Substitutions in a nanobody designed against a Polyandrocarpa lectin

The target was the lectin of Polyandrocarpa misakiensis.

Target sequence: MDYEILFSDETMNYADAGTYCQSRGMALVSSAMRDSTMVKAILAFTEVKGHDYWVGADNLQDGAYNFLWNDGVSLPTDSDLWSPNEPSNPQSWQLCVQIWSKYNLLDDVGCGGARRVICEKELDD

Starting nanobody, numbered sequentially along the chain: QLQLVESGGGLVQPGGSLRLSCEASGFKSKNGNQYWYRQAPGKQRELVAFINKDGGTFYADSVKGRFTISRDNAKNTVYLQMNSLRPEDTAIYYCAKEDIRDGYLRIYWGKGTPVTVSS

Folding the sequences together gives this model.
Amino acid sequence: MDYEILFSDETMNYADAGTYCQSRGMALVSSAMRDSTMVKAILAFTEVKGHDYWVGADNLQDGAYNFLWNDGVSLPTDSDLWSPNEPSNPQSWQLCVQIWSKYNLLDDVGCGGARRVICEKELDD
Amino acid sequence: QLQLVESGGGLVQPGGSLRLSCEASGFKSKNGNQYWYRQAPGKQRELVAFINKDGGTFYADSVKGRFTISRDNAKNTVYLQMNSLRPEDTAIYYCAKEDIRDGYLRIYWGKGTPVTVSS
């Protein structure tokens, strides 16, 4: 599958990140993070930038460690995408997923903080 | 128009060598990450090697010490030197290149060049 990915320079909370992508005909990055080539390209970019980025995954529907990508696919707690010892937030309530610059891998955090945004759009061609 | 064209594939005996080329055209950046993947019939496509924008390289364990990726920016070409070829190296080899402009990222793929290693 072919994708177009957009990295923002602006920071915003998780809800606004979803709207930011939608206003551009895109979505918070989800299925591209499961594509073995696209995920490498995305993480190479974020590693160079050294910032935190929202991705389109959260536990808002079911809570605890029941994370879903926004396209409805499970994000298992044993996925290799998680930073060491993550997910581990002791609150286990309304959590959203970021690429955490410390490890350049996923982390669960409160949804209200400001992070940069990664959007995806699937391409037909 | 962005395009990648692989060449250099063919039939070779075990222990032989081939050099694959991937010529890029239409890309704005000459130094984005570039990749070689391969896909054998009935198998998933697998990463073979990549070269990052700073010249750092990565190799799959199955090809370490036998394959070398290199880049000639003047020719917009990336090479895969394949030595000590084995029958299990038989596959279609694809190059891929990332393109980043104005915060937008895409990966472009070539059509592939077949490599057959057989006695």

The structures and binding effects described here, however plausible, were computed and not measured.

The first candidate, Asn52Ser, was a large predicted regression from the starting design, which remained the baseline. Asn52, in the binder's CDR2 loop, had no stable contact with the target, yet the serine variant could not be placed on the lectin with confidence. Asparagine may have supported the shape of the loop, but the contacts did not explain the loss.

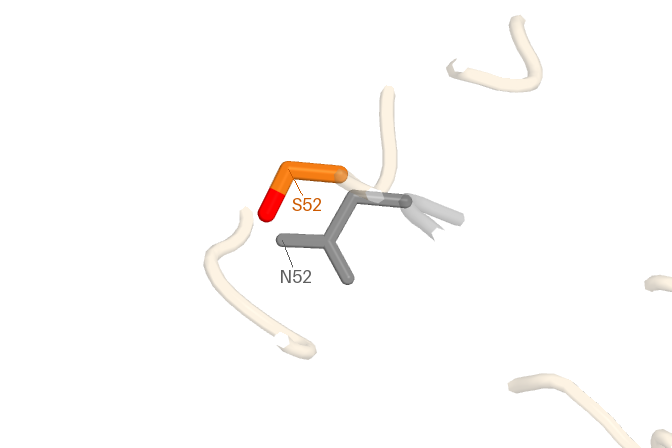
Asn52Ser, with no target residue near enough to draw; close-ups show the old side chain in gray, the new in orange and any target residues in blue. Here and below, any dashes link polar atoms that lie close in one sampled model; the text counts only contacts that most of the models share.

The Tyr104Val+Leu105Ile variant was expected to lose much of the baseline's affinity. In the binder's CDR3, Tyr104 had rested against target Glu4 and Leu6. Leu105 had hydrogen-bonded, backbone to backbone, with target Ile5 while nestling among Ile5, Phe7, Ala41 and Ile42, where a strand meets a helix. The variant had no reliable bound arrangement. Both new side chains branch close to the backbone and may have fitted poorly despite being hydrophobic, but their effects could not be separated.

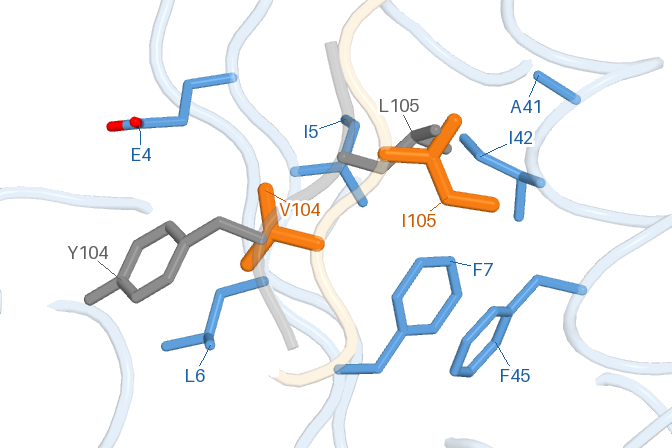
Tyr104Val+Leu105Ile, overlaid on the earlier pose, with target Glu4 to Phe7, Ala41, Ile42 and Phe45.

With Asn33Met+Lys53Pro, the binder appeared in the predictions to bind more tightly. Asn33 in CDR1 had only grazed Ala44 on the target helix, whereas methionine packed against it. In CDR2, Lys53 had brushed target Val48, and proline made no lasting contact. A flexible nonpolar side chain suits an alanine methyl group, so methionine offered a plausible explanation, although proline might also have helped by stiffening its loop. Both substitutions entered the baseline.

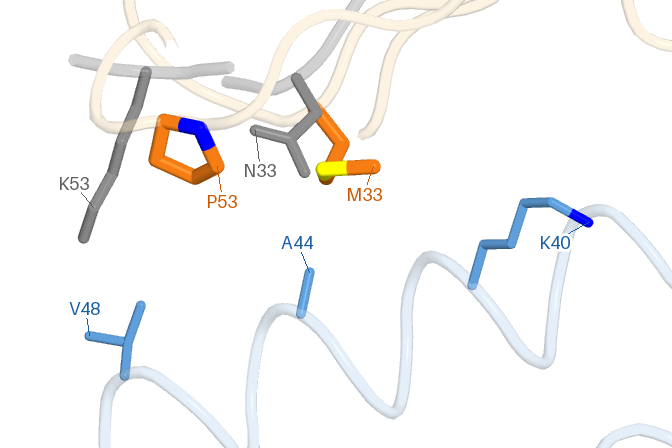
Asn33Met+Lys53Pro with target Lys40, Ala44 and Val48.

Against the target, the Gly103Asn variant was predicted to perform worse than the baseline. This CDR3 position kept its backbone pairing with target Phe7, and asparagine added hydrogen bonds to the Phe7 backbone and to Asp9. Binder Leu105 also gained contact with target Ile42, but binder Met33 lost its packing against target Ala44. The added polar contacts, which must compete with water, may not have repaid that loss.

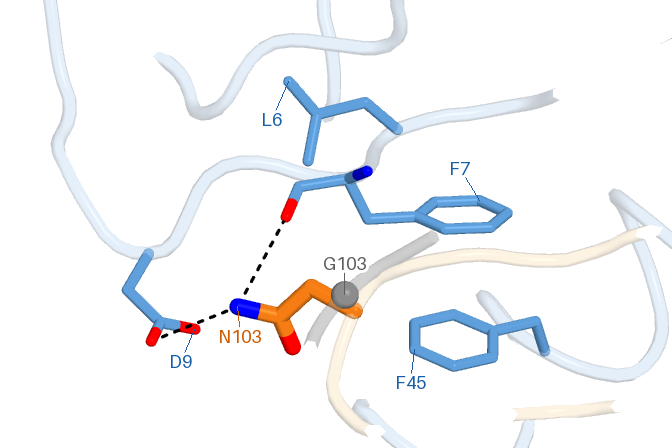
Gly103Asn with target Leu6, Phe7, Asp9 and Phe45.

The prediction for Ser29Gln was improved binding. Neither serine nor glutamine at this CDR1 position engaged the target consistently, and the binder's framework residue Trp109 lost its contact with target Thr37. The contacts therefore gave no reason for the gain. Gln29 was carried forward into the baseline.

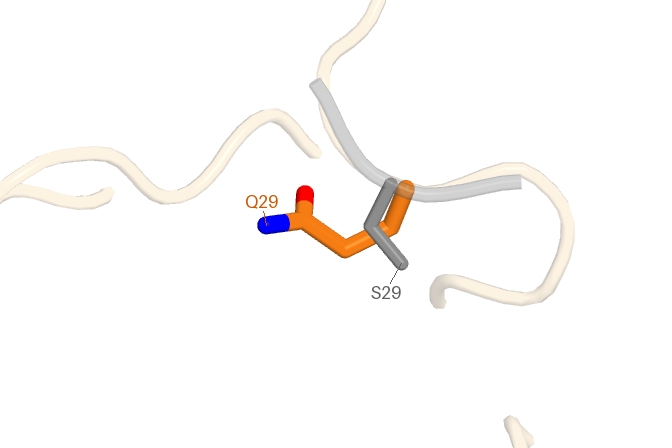
Ser29Gln, with no target residue close enough to be shown.

The verdict on Ile100Trp+Gly103Ala+Tyr104Thr was much poorer predicted binding. In the baseline CDR3, Ile100 lay against target Phe45, Gly103 paired with the backbone of target Phe7, and Tyr104 covered target Glu4 and Leu6. No dependable complex emerged for the variant. Tryptophan might have crowded the helix, alanine restricted the loop, or threonine covered too little of the strand, but none was tested alone.

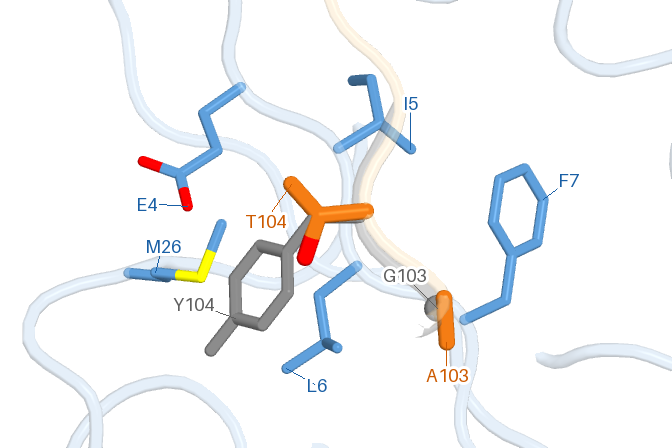
The Gly103Ala and Tyr104Thr substitutions with target Glu4 to Phe7 and Met26.

The next candidate, Gly32Ala+Gly103Asn, was a computed regression from the baseline. Position 32 in CDR1 made no persistent contact before or after. Binder Asn103 again added hydrogen bonds to target Phe7 and Asp9, and binder Met33 again lost its hold on target Ala44. The resemblance to Gly103Asn alone suggested the same unfavorable exchange, which alanine did not rescue.

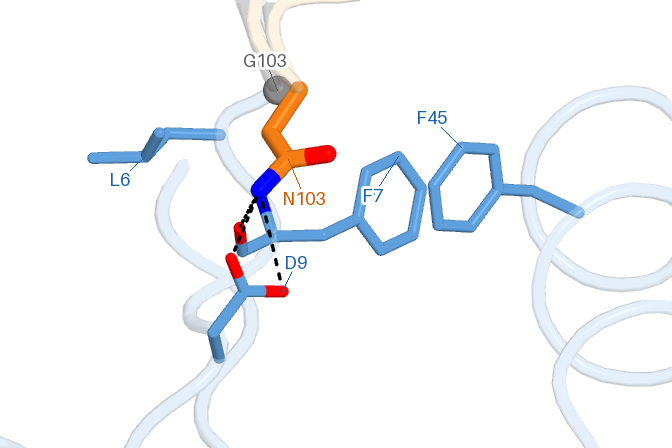
The Gly103Asn substitution of this pair, with target Leu6, Phe7, Asp9 and Phe45.

The Tyr104Val+Leu105Gly+Ile107Ala variant was predicted to lose a great deal of affinity. Alongside the strand contacts of Tyr104, binder Leu105 had lain against target Ile5, Phe7 and Ala41, and binder Ile107 against target Thr37 and Met38. With all three side chains shortened or removed, the binder's position became uncertain. Together the substitutions probably stripped away too much of the nonpolar surface through which CDR3 bridged strand and helix.

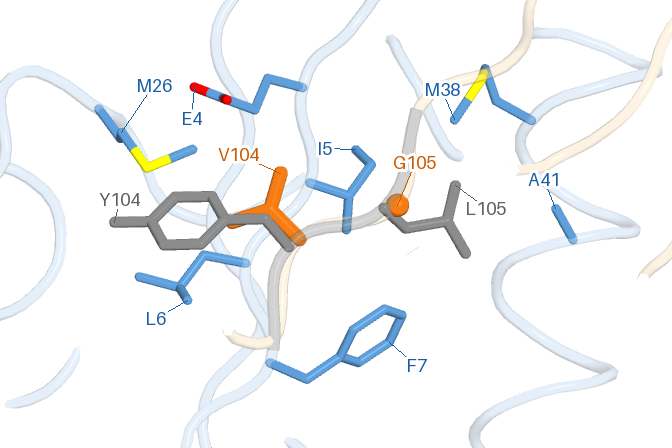
The Tyr104Val and Leu105Gly substitutions, overlaid on the earlier pose, with target Glu4 to Phe7, Met26, Met38 and Ala41.

Modelling of Gly103Met indicated impaired binding. Methionine preserved the backbone hydrogen bond with target Phe7 and came to rest against target Asp9. A nonpolar side chain is a poor partner for a carboxylate, so it may have shielded the charge from water while offering little in return.

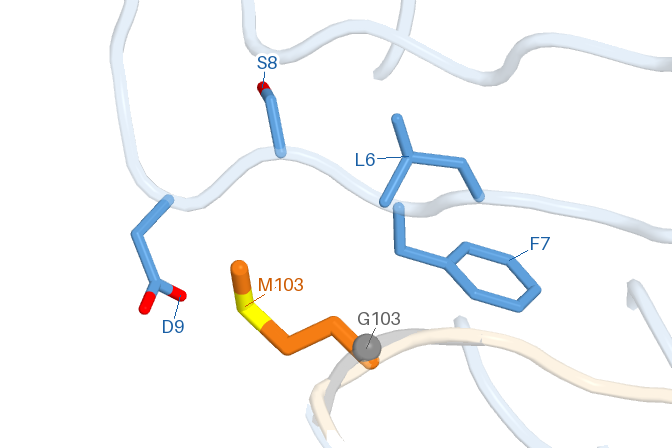
Gly103Met with target Leu6, Phe7, Ser8 and Asp9.

For Ile107Thr, the result was far poorer predicted binding. Isoleucine had packed against Thr37 and Met38 on the target helix, and the threonine variant yielded no trustworthy pose. Threonine retains the branching of isoleucine but is smaller and carries a hydroxyl group. Because this substitution came alone, it pointed directly to a need for nonpolar bulk at this CDR3 position.

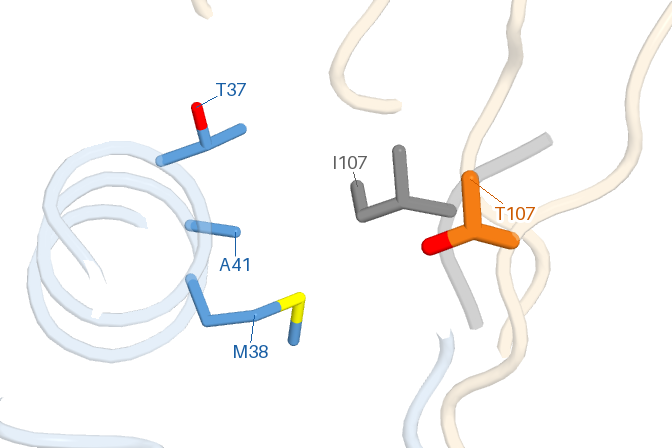
Ile107Thr with target Thr37, Met38 and Ala41.

Tyr35Leu marked a predicted step back from the baseline. Tyr35 in CDR1 had hydrogen-bonded to the backbone of target Thr37 and leaned on Thr37 and Lys40, whereas leucine kept no regular contact. New packing appeared elsewhere, with binder Met33 and Ile107 meeting target Ala41 and binder Tyr104 meeting target Met26. It apparently could not replace the reach and hydroxyl group of tyrosine.

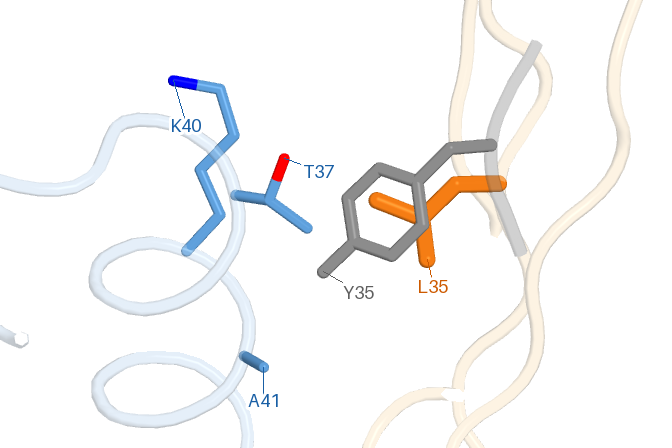
Tyr35Leu with target Thr37, Lys40 and Ala41.

The Asn52Ser+Gly103Asn variant was expected to suffer a large loss of affinity. Binder position 52 still had no stable target contact, while Asn103 kept the backbone pairing, packed against target Phe7 and bonded to target Asp9. Binder Tyr104 gained a hydrogen bond to target Glu4 and binder Leu105 reached target Met38 and Ile42, but the packing of binder Met33 on target Ala44 disappeared. Since Asn52Ser had been very damaging alone, it probably contributed here, by a route the contacts did not reveal.

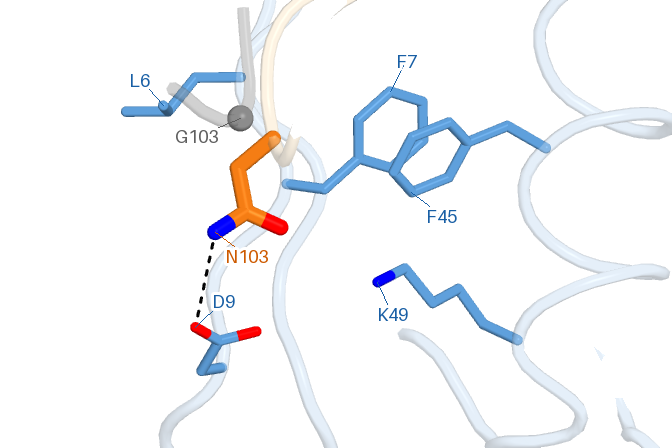
The Gly103Asn substitution with target Leu6, Phe7, Asp9, Phe45 and Lys49.

With Phe58Thr+Gly103Asn+Tyr104Ile, the modelled binder appeared to hold the target more tightly, and all three substitutions joined the baseline. Position 58 in CDR2 had no sustained contact in either form. Binder Asn103 kept the backbone pairing, packed against target Phe7, and added hydrogen bonds to the Phe7 backbone and Asp9. Binder Ile104 retained contact with target Glu4 but gave up Leu6.

Unlike the earlier Asn103 candidates, this one preserved the packing of binder Met33 against target Ala44. Thr58 or Ile104 may have let asparagine make its bonds without that sacrifice, although no candidate isolated either. A substitution that had been unfavorable alone could thus belong to a favorable combination.

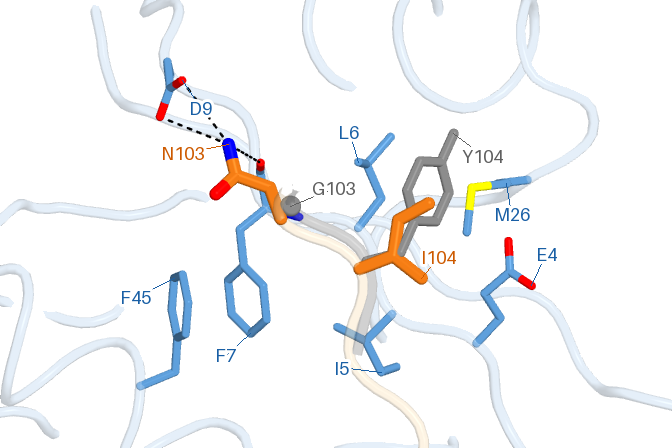
The Gly103Asn and Tyr104Ile substitutions with target Glu4 to Phe7, Asp9, Met26 and Phe45.

The Asn103Val variant performed far worse than this new baseline in the predictions. Valine maintained the backbone pairing with target Phe7 and touched Leu6, but it lost the packing on Phe7 and the side-chain hydrogen bonds to Phe7 and Asp9. Added contacts from binder Tyr37 to target Ser36 and Thr37, and from binder Ile104 to target Leu6, did not compensate. In this setting, the asparagine amide seemed to be important.

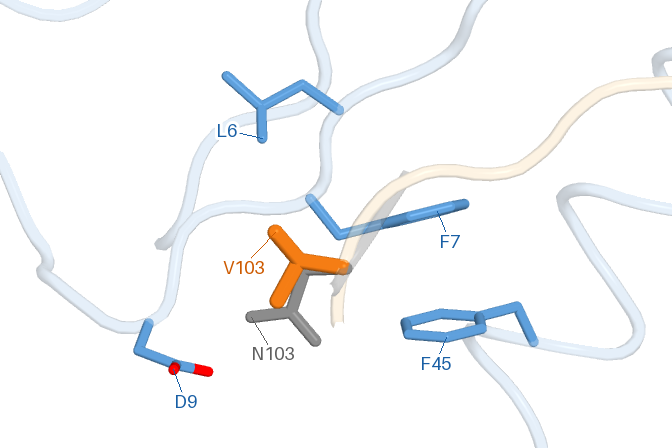
Asn103Val with target Leu6, Phe7, Asp9 and Phe45.

The computed outcome for Lys28Thr+Met33Arg+Asp102Ser was weaker binding. Position 28 in CDR1 had no stable contact either way, and serine in CDR3 lost the faint touch of Asp102 on target Leu6. Binder Met33 had spanned target Lys40, Ala41 and Ala44, whereas arginine only skimmed Lys40 and Ala44. Binder Tyr35 and Phe50 also lost their packing on target Lys40, and Tyr35 its bond to target Thr37, although binder Tyr37, Glu98 and Leu105 gained helix contacts. Repulsion between arginine and the target lysine was a plausible cause, but the other substitutions could not be excluded.

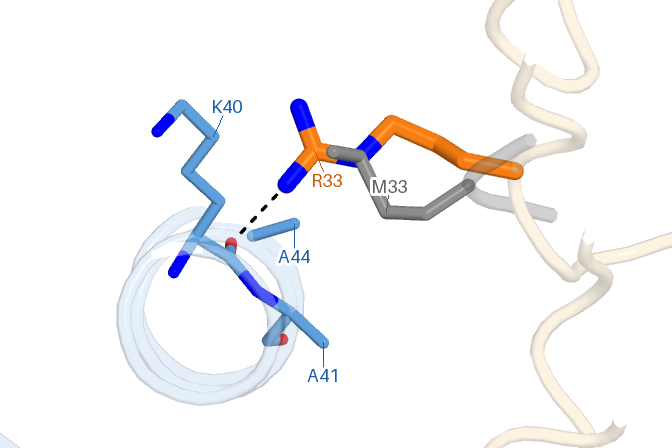
The Met33Arg substitution with target Lys40, Ala41 and Ala44.

The conclusion for Tyr35His was much poorer predicted binding. Histidine scarcely reached target Thr37, losing the hydrogen bond to its backbone and the packing against Thr37 and Lys40, while binder Leu105 gained contact with target Ile42. Although histidine is aromatic and can form hydrogen bonds, it was probably too short to stand in for tyrosine, as leucine may also have been.

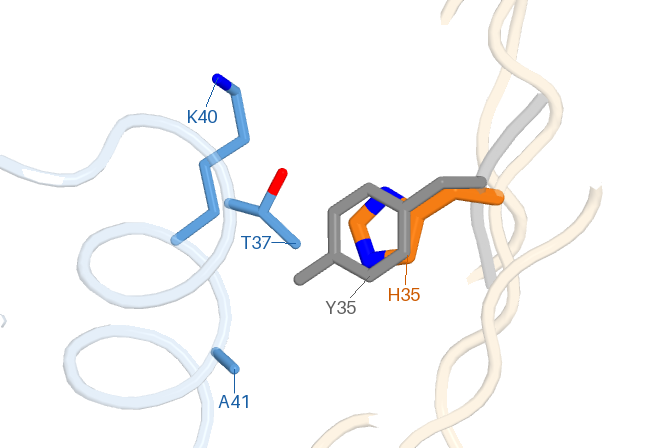
Tyr35His with target Thr37, Lys40 and Ala41.

The best design overall was Ser29Gln+Asn33Met+Lys53Pro+Phe58Thr+Gly103Asn+Tyr104Ile. It was predicted to bind far better than the starting nanobody, and its interface was modelled with confidence.

Final sequence: QLQLVESGGGLVQPGGSLRLSCEASGFKQKNGMQYWYRQAPGKQRELVAFINPDGGTTYADSVKGRFTISRDNAKNTVYLQMNSLRPEDTAIYYCAKEDIRDNILRIYWGKGTPVTVSS

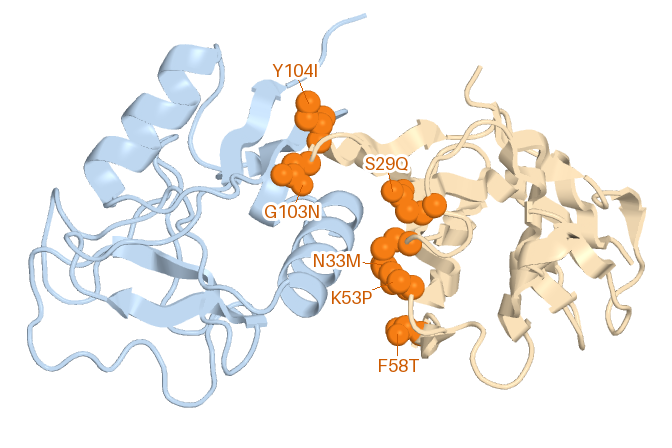
The whole final complex, with the target in pale blue, the binder in pale orange and side chains that differ from the start as orange spheres.

The predictions favored a binder that gripped the lectin's strand and neighboring helix together. In CDR3, this meant backbone pairing from positions 103 and 105 to target Phe7 and Ile5, with substantial nonpolar side chains around it: Leu105 between strand and helix, Ile107 on target Thr37 and Met38, and Ile100 on target Phe45. Binder Ile104 and Arg106 lay against target Glu4, the arginine also reaching Leu123. An amide at binder position 103 suited target Phe7 and Asp9, but was favored only in the company of Thr58 and Ile104.

Along the helix, the predictions favored a flexible nonpolar side chain at binder position 33 and tyrosine at 35, supported by binder Tyr37 bonding to target Thr37 and binder Phe50 resting on target Lys40. They disfavored shortening Tyr35, placing a small polar residue at 107, putting methionine or valine at 103, and exchanging Asn52 for serine despite its lack of stable target contact. Combinations that altered binder Leu105 or put a positive charge at 33 also fared poorly, and extra contacts were no assurance of better predicted binding when established ones were lost.